User: The target is the flagellar FliJ protein from Ruegeria.
Target sequence: MVRHSILDQMTRVGEALYLREYERIRAVLEEEARIAAQIARLDDQVVRIRAEGSGDHGYRSVGADILWQSWESRTRRQLNSDLARARAKRLSMMDDLKRAFGRKQAIAQIAQDDKSARAKARRKAQLDALTRDAALR
Starting minibinder: MKTADELVIIKLKEAVKTALGGEDNADQIMYDTLEKIVDILKAADDSEETKHDISILQKLIDIYKAALEDKSN

This is the structural model for those sequences.
């Protein structure tokens, strides 16, 4: 029957679109984690350089310290901006995922209700036919 | 010539493939496709079975219509 095939296909579509949104979120989570790891590496560099600078003033010129601090400040600012953007994207995509899940569940409920209604109607028709046959005997 | 039932299945399969292909407008594609399927069934006949099928399709259309309205707000 056309309707059974349509509802089966629509149930599979709802599942597939939900999984597509899930896969999209995985990519954003991976990017967020990559940026967080870059910030952690930058933090490690800051700790190492402060430890080295405190023990040997002849090792590093004032001009090189200023250039490194300027680079670190710009780099941290960019990474923090990238991280904030990735987090905002994740939150927006979580809303999309929740909506796709809701659509999937609503489609599945429509399909289940129709299946139950058809099964109930078929059983009633079988019982009515048996009653007619018994009355004709 | 293909029956209305065969055209409906073909249209739905094509729309699913397009929607899954990374298009940002998947909800719009599904909404448009379901409306076309209703038109195909209306043109095919006025039987009670077809009217019931259209009523179920309208429920599915409403799901995607609500999704499109949420996005625009």
């Amino acid at each position: 029957m056309v309707r059974h095939s349509i509802l089966d296909q629509m149930t599979r579509v709802g599942e597939a679109l939900y999984l597509r949104e899930y896969e999209r979120i995985r990519a954003v989570l991976e990017e967020e984690a990559r940026i967080a790891a870059q910030i952690a590496r930058l933090d490690d560099q800051v700790v190492r350089i402060r430890a080295e600078g405190s023990g040997d003033h002849g090792y590093r010129s004032v001009g090189a310290d200023i250039l490194w601090q300027s680079w670190e400040s710009r780099t941290r600012r960019q990474l923090n901006s990238d991280l904030a953007r990735a987090r905002a994207k994740r939150l927006s995509m979580m809303d999309d995922l929740k909506r796709a899940f809701g659509r999937k569940q609503a489609i599945a409920q429509i399909a289940q209700d129709d299946k139950s209604a058809r099964a109930k109607a078929r059983r009633k028709a079988q019982l009515d036919a048996l009653t007619r046959d018994a009355a004709l005997r | 010539m293909k029956t209305a039932d065969e055209l409906v299945i073909i249209k739905l399969k094509e729309a699913v493939k397009t929607a899954l292909g990374g298009e940002d407008n998947a909800d719009q594609i599904m909404y448009d496709t379901l409306e076309k399927i209703v038109d195909i069934l209306k043109a095919a006949d006025d039987s009670e079975e077809t009217k019931h099928d259209i009523s179920i399709l309208q429920k599915l259309i409403d799901i995607y219509k609500a999704a499109l309205e949420d996005k625009s707000n």

Model: All structures and effects discussed here come from computational predictions of the binding interface, not from measurements.

User: Should I expect Leu20→Ile with Asp53→Thr to boost binding?

Model: No, expect little change. Binder position 20, in helix 1, trades packing on target Ala16 and Leu17 for packing and a backbone hydrogen bond with Arg20. In helix 3, Thr53 still rests against target Arg3 but lacks the aspartate's salt bridge. Gains and losses may cancel, and the starting design remains the current lead.

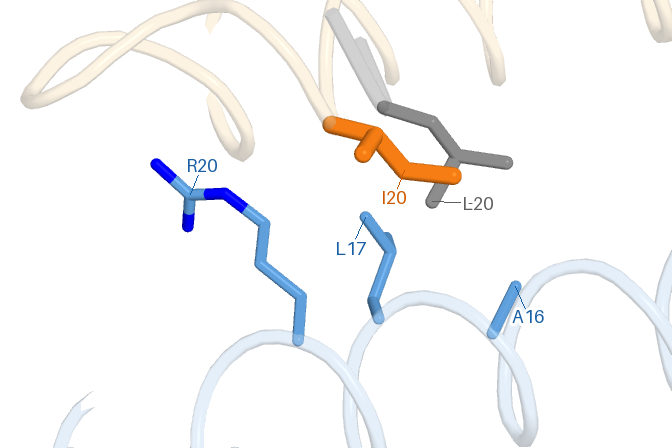
Leu20→Ile beside target Ala16, Leu17 and Arg20, with the old side chain gray, the new one orange and target residues blue. In every panel, a dashed line is a polar contact in that particular model; the discussion ignores those that don't recur across predictions.

User: Is complex formation favoured or disfavoured by Asp5→Met with Ile56→Val?

Model: Neither; it is predicted to be about the same. Met5, in helix 1, keeps target Val2 and adds Ile6, while the smaller Val56, in helix 3, still reaches target Leu7. The loss of binder Asp24's salt bridge to target Arg24 may offset the extra packing. Neither mutation is kept.

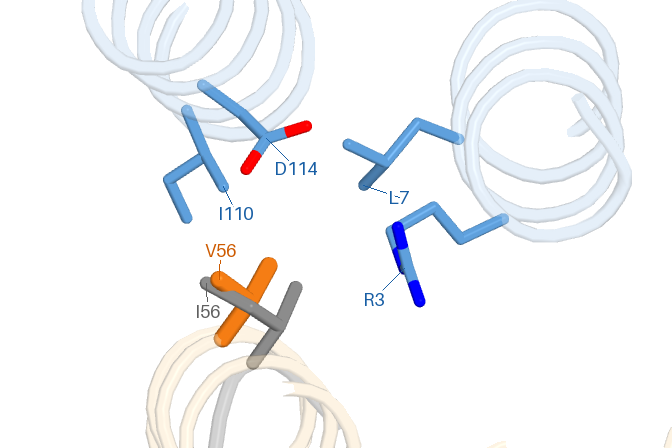
Ile56→Val with target Arg3, Leu7, Ile110 and Asp114.

User: I'm deciding whether to order the Glu49→Asp, Ile63→Glu candidate. Does it bind better or worse than the current lead?

Model: Far worse, by prediction, with no reliable binding pose. Both positions are in helix 3. Glu49 only grazes target Met1, whereas Ile63 packs against target Arg103, Ala106 and Ile107. A charge on that largely nonpolar patch is the likelier problem, even with an arginine nearby.

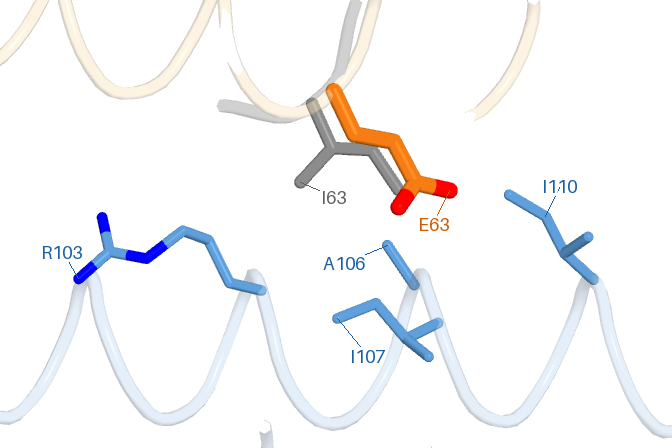
Ile63→Glu overlaid on the lead's pose, with target Arg103, Ala106, Ile107 and Ile110.

User: How would binding shift if the binder took on Glu49→Arg and Ile56→Ala?

Model: It would likely weaken sharply, and no dependable pose emerges. Alanine may be too short to cover target Leu7 as isoleucine and valine do. Arg49 also brings positive charge near target Arg3, so either mutation could be responsible.

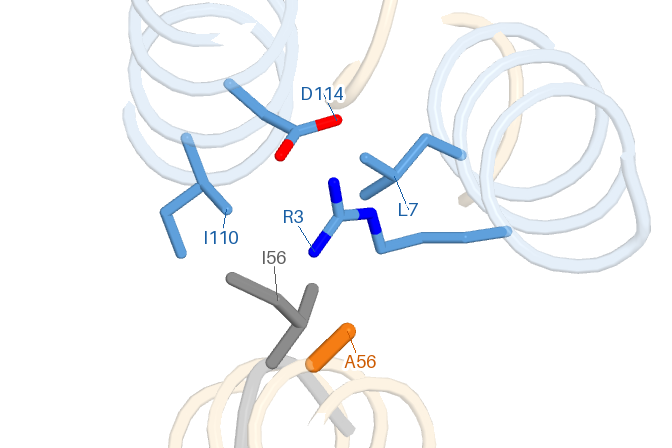
Ile56→Ala overlaid on the lead's pose, with target Arg3, Leu7, Ile110 and Asp114.

User: Verdict on Ile9→Met with Met30→Leu?

Model: Strongly beneficial in the prediction. In helix 1, Ile9 has no steady target contact, but the longer, flexible Met9 reaches target Ser5. In helix 2, Leu30 keeps target Val13 and gives up Met10. Binder Leu20 also gains target Val13, and binder Leu57 gains target Ile6, suggesting a snugger nonpolar fit overall. The mutations share the credit, and this candidate becomes the current lead.

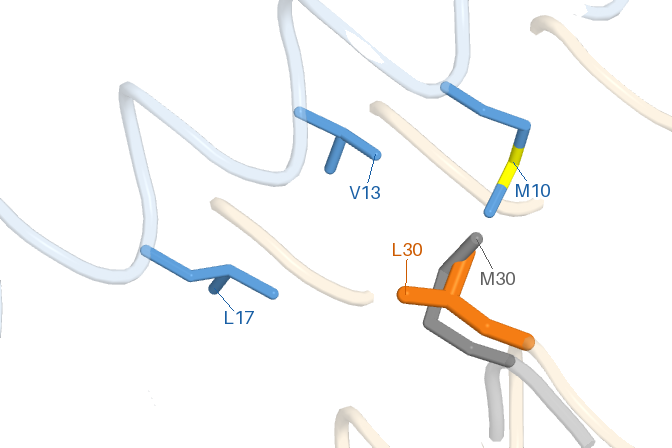
Met30→Leu with target Met10, Val13 and Leu17.

User: On this background, should I expect Leu20→Ile with Asp53→Thr to boost binding?

Model: Yes, a boost is likely. Ile20 holds target Val13 and Ala16 while releasing Leu17, and Thr53 packs on target Arg3 without the salt bridge. Binder Lys13 now meets target Gln9, and binder Ile56 meets target Ile110. This pair was neutral earlier, so its value appears to depend on the packing established with Met9 and Leu30. The current lead now carries all four mutations.

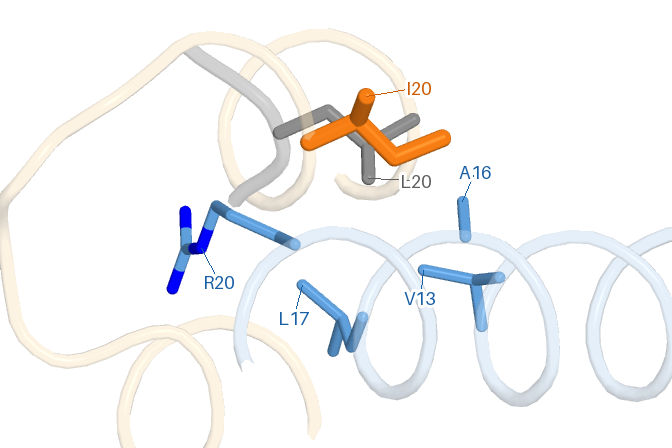
Leu20→Ile with target Val13, Ala16, Leu17 and Arg20.

User: Is complex formation favoured or disfavoured by Leu30→Ile with Lys59→Ser?

Model: Strongly disfavoured, according to the model. Ile30 still contacts target Val13, and position 59, in helix 3, only brushes target Ile110 either way, so these contacts explain little. However, binder Met9 loses target Val2 and Ser5, and binder Lys13 loses Gln9. Isoleucine's branching near the backbone may displace helix 1, though Ser59 could contribute.

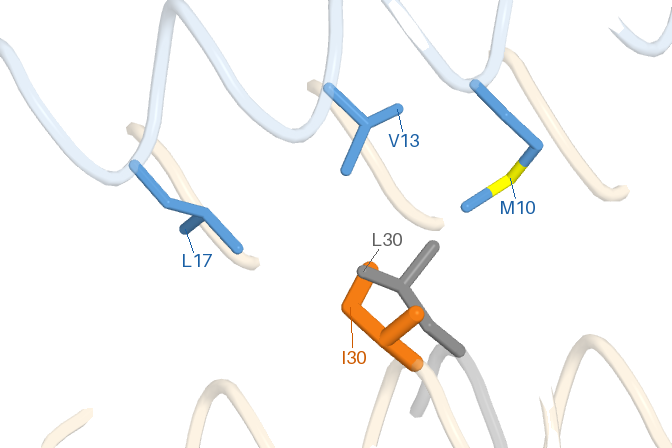
Leu30→Ile with target Met10, Val13 and Leu17.

User: Before I order it, does the Leu60→Tyr, Tyr64→Asn candidate bind better or worse than the current lead?

Model: Much worse, as modelled, with no convincing pose. In the lead, these helix 3 residues both pack on target Met10 and Ile107, and Tyr64 also lies against Arg103. Tyrosine may crowd position 60, while the small, polar asparagine would leave nonpolar surface uncovered.

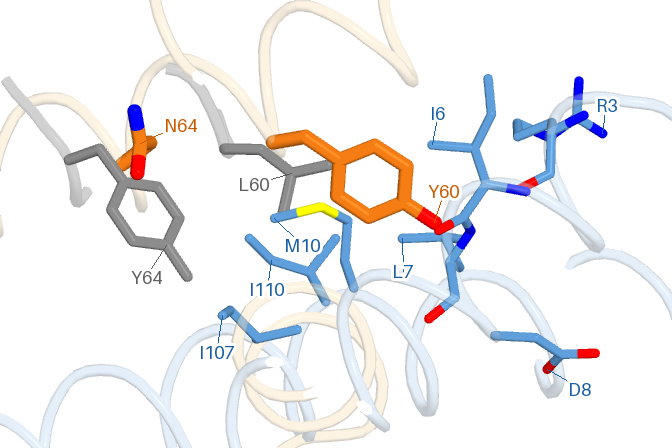
Leu60→Tyr and Tyr64→Asn overlaid on the lead's pose, with target residues including Leu7, Met10, Ile107 and Ile110.

User: How would binding shift with Lys13→Arg and Tyr64→Glu?

Model: It would probably fall steeply; the complex cannot be placed with confidence. Arginine retains the charge of Lys13, which leans on target Gln9 from helix 1, but has a bulkier tip. Glu64 removes the ring covering target Met10 and Ile107 and puts a charge there. That looks more disruptive, but the effects are not separated.

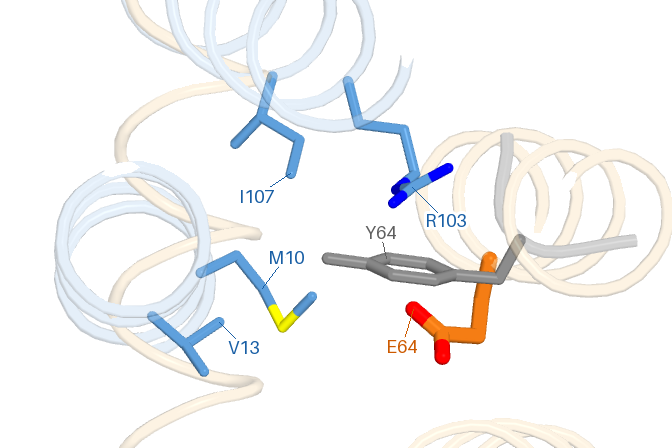
Tyr64→Glu overlaid on the lead's pose, with target Met10, Val13, Arg103 and Ile107.

User: Verdict on Asp27→Glu with Leu60→His?

Model: Predicted to be highly detrimental, leaving no trustworthy pose. Asp27, in helix 2, forms a salt bridge with target Arg103, and a longer acid could alter its geometry. His60 places a polar ring against target Met10 and Ile107, which probably suit leucine better.

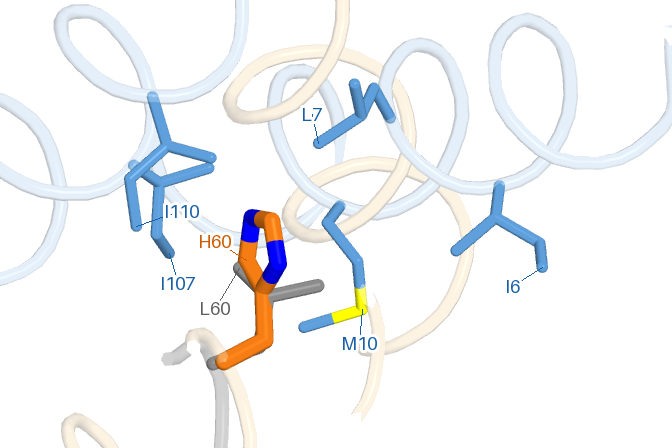
Leu60→His overlaid on the lead's pose, with target Ile6, Leu7, Met10, Ile107 and Ile110.

User: Should I expect Met9→Asn with His52→Tyr to boost binding?

Model: No, expect roughly no change. Asn9 replaces packing on target Val2 and Ser5 with a hydrogen bond to Ser5. In helix 3, Tyr52 packs on target Arg3 as histidine does, but hydrogen-bonds to Asp114 instead of Arg3. These positions seem to accept polar side chains that find partners. The current lead stands.

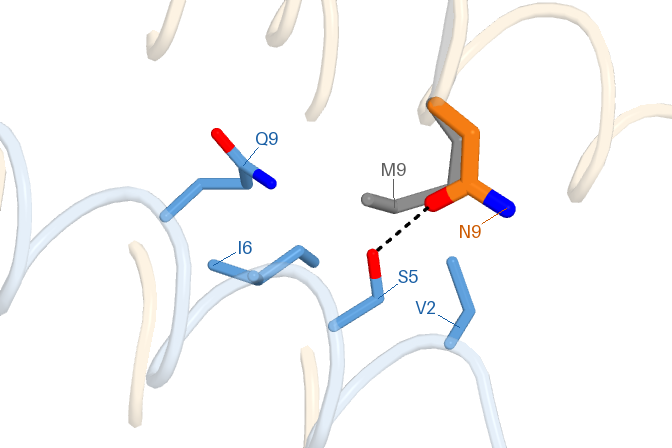
Met9→Asn with target Val2, Ser5, Ile6 and Gln9.

User: Is complex formation favoured or disfavoured by Leu30→His with Glu49→Pro?

Model: Heavily disfavoured in the prediction, which finds no credible pose. Histidine brings polarity to Leu30's hydrophobic contact with target Val13. Glu49 only skims target Met1 and Arg3, but proline lacks a backbone NH and could distort helix 3.

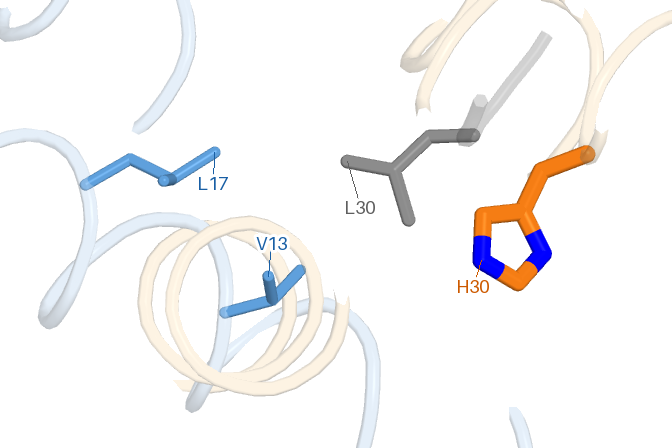
Leu30→His overlaid on the lead's pose, with target Val13 and Leu17.

User: If I order Ile20→Trp with Asp70→Trp, do I get better or worse binding than the current lead?

Model: Worse; a large drop is expected. Trp20 keeps target Ala16 but swaps Val13 for Arg20. Near the end of helix 3, Trp70 packs on target Arg99, which aspartate hardly reaches. Meanwhile binder His52 and Ile56 lose their packing on target Arg3. The bulky rings may shift the binder into a poorer fit despite new contacts.

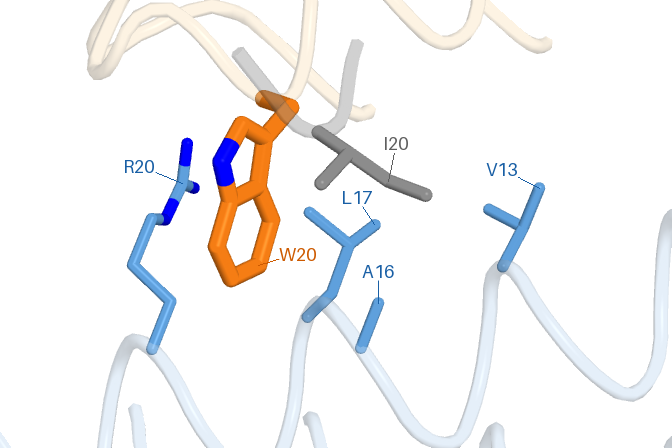
Ile20→Trp with target Val13, Ala16, Leu17 and Arg20.

User: How would binding shift if the binder took on Glu49→Asp and Tyr64→His?

Model: It would probably not shift much. Asp49 gains a salt bridge to target Arg3, while His64 keeps target Met10 and Arg103 but loses Ile107. A smaller ring appears workable here, perhaps helped by that salt bridge. Asp49 being tolerated also points to Ile63→Glu as the earlier problem, although the background differs. The current lead is unchanged.

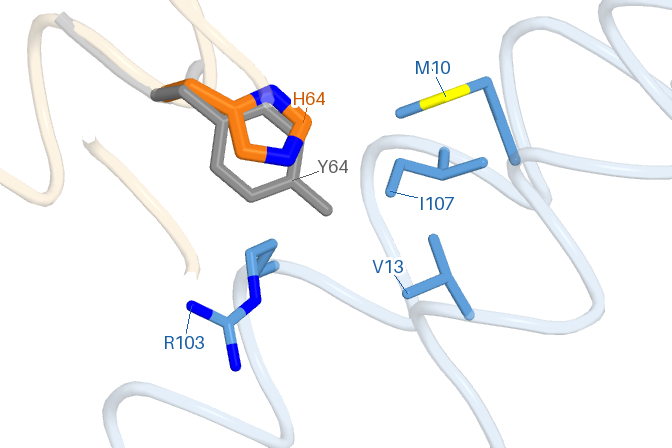
Tyr64→His with target Met10, Val13, Arg103 and Ile107.

User: Verdict on Leu12→Asp with Ala26→Thr?

Model: Severely detrimental, by computation, with no well-defined pose. Leu12, in helix 1, packs against target Ile6 and Gln9, where a short, charged aspartate would probably be costly to bury. Ala26, in helix 2, sits against target Leu17 and may lack room for threonine.

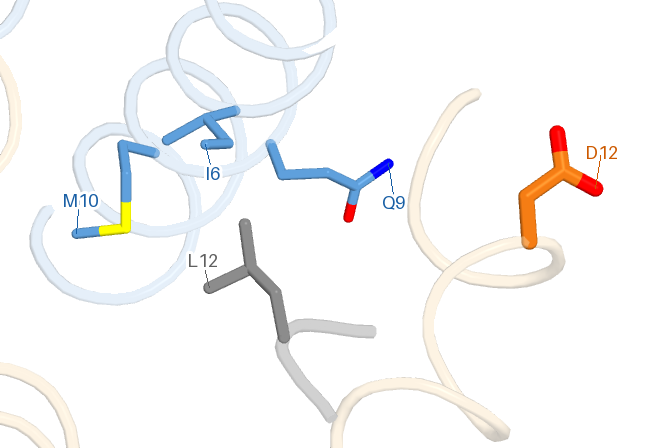
Leu12→Asp overlaid on the lead's pose, with target Ile6, Gln9 and Met10.

User: Should I expect Ile37→Met with Tyr64→Glu to boost binding?

Model: No, expect a steep decline and no reliable pose. Ile37, in helix 2, makes no consistent target contact, though changing it could affect the binder's fold. Glu64 has now fared badly with two different partners, strengthening the inference that target Met10 and Ile107 disfavour this charge despite neighbouring Arg103.

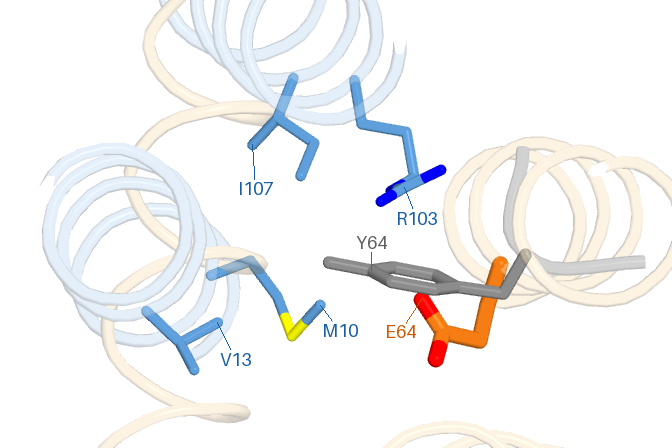
Tyr64→Glu overlaid on the lead's pose, with target Met10, Val13, Arg103 and Ile107.

User: Is complex formation favoured or disfavoured by Met9→Pro with Lys59→Ile?

Model: Disfavoured, the model suggests. Ile59 packs more fully on target Ile110, but Pro9 retains only target Val2, losing Ser5. Binder Asp5 and Lys13 lose target Val2 and Gln9 respectively, consistent with proline disturbing helix 1. Binder Asp27's salt bridge to target Arg103 also disappears.

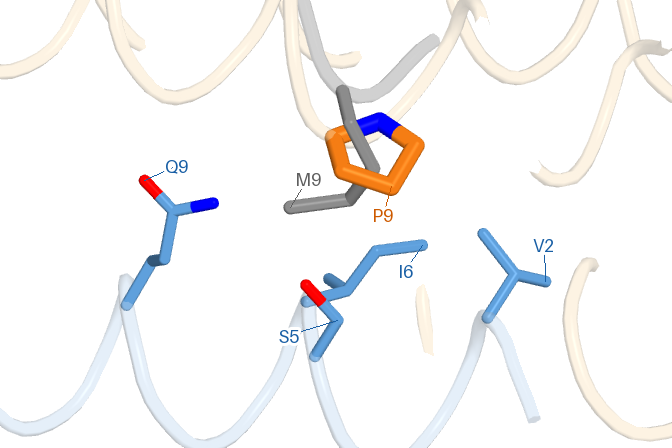
Met9→Pro with target Val2, Ser5, Ile6 and Gln9.

User: I'm considering ordering Leu12→Phe with Ile20→Gln. Better or worse than the current lead?

Model: Worse; predicted binding drops substantially. Phe12 keeps target Gln9 but trades Ile6 for Met10, and binder Leu34 loses its own contact with Met10, perhaps crowded out. Polar Gln20 abandons target Val13 and scarcely meets Ala16. Both mutations plausibly spoil the fit of helix 1.

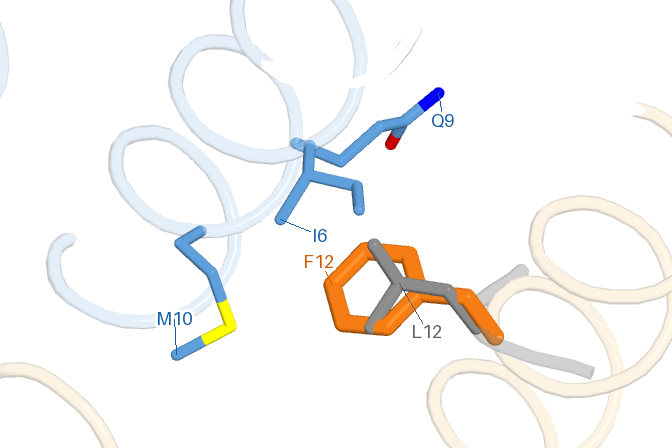
Leu12→Phe with target Ile6, Gln9 and Met10.

User: How would binding shift with Met9→Ala and Lys13→Arg?

Model: It would likely weaken greatly, with no dependable pose. Alanine offers neither methionine's reach toward target Val2 and Ser5 nor asparagine's side-chain hydrogen bond. Arg13 may fit less well against target Gln9 than lysine. Both candidates containing it fare badly, but it never appears alone.

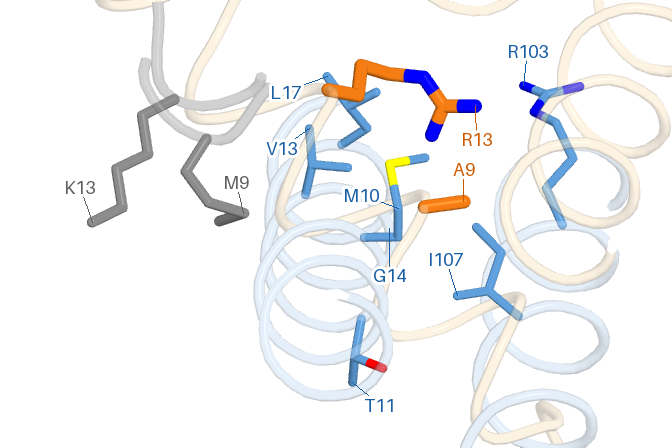
Met9→Ala and Lys13→Arg overlaid on the lead's pose, with target residues including Met10, Val13, Leu17 and Arg103.

User: Which design comes out best overall?

Model: The one combining Ile9→Met, Leu20→Ile, Met30→Leu and Asp53→Thr. It has a confidently modelled interface and is predicted to bind far better than the start.
Final sequence: MKTADELVMIKLKEAVKTAIGGEDNADQILYDTLEKIVDILKAADDSEETKHTISILQKLIDIYKAALEDKSN

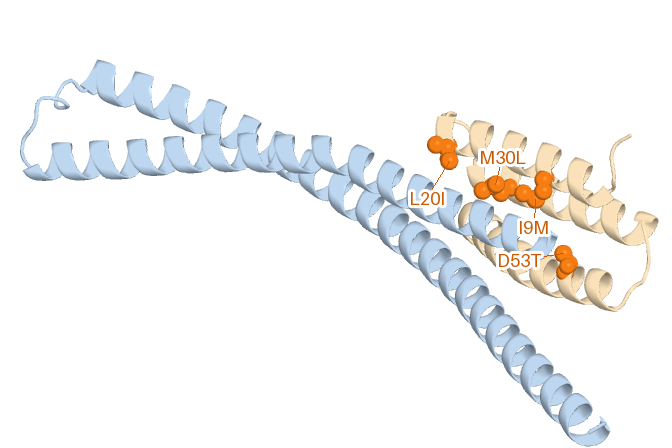
The whole final complex, with the target pale blue, the binder pale orange and side chains that differ from the start as orange spheres.

User: What does this target want from a binder?

Model: The predictions favour well-fitted nonpolar side chains along target Ile6, Leu7, Met10, Val13, Ala16 and Leu17, and across Ala106, Ile107 and Ile110. Binder Leu12, Val16, Ile20, Leu30 and Leu34 cover the first stretch, with the small Ala26 against target Leu17. In helix 3, the favoured residues are aliphatic at 56, 60 and 63 and a ring at 64, with tyrosine or possibly histidine.

The edges allow more variety. Binder position 9 accepts methionine or a hydrogen-bonding asparagine near target Ser5, and 52 accepts histidine or tyrosine beside target Arg3. The best design retains binder Asp27's salt bridge to target Arg103 but does without one from position 53.

The predictions argue against acids at binder positions 12, 63 and 64, polar or oversized replacements at 12, 20, 30 and 60, alanine at 9 or 56, and proline within helices. Even the conservative Leu30→Ile and Lys13→Arg deserve caution. Because the mutations come in pairs, these individual preferences remain inferences, and a pair that is neutral on one background can help on another.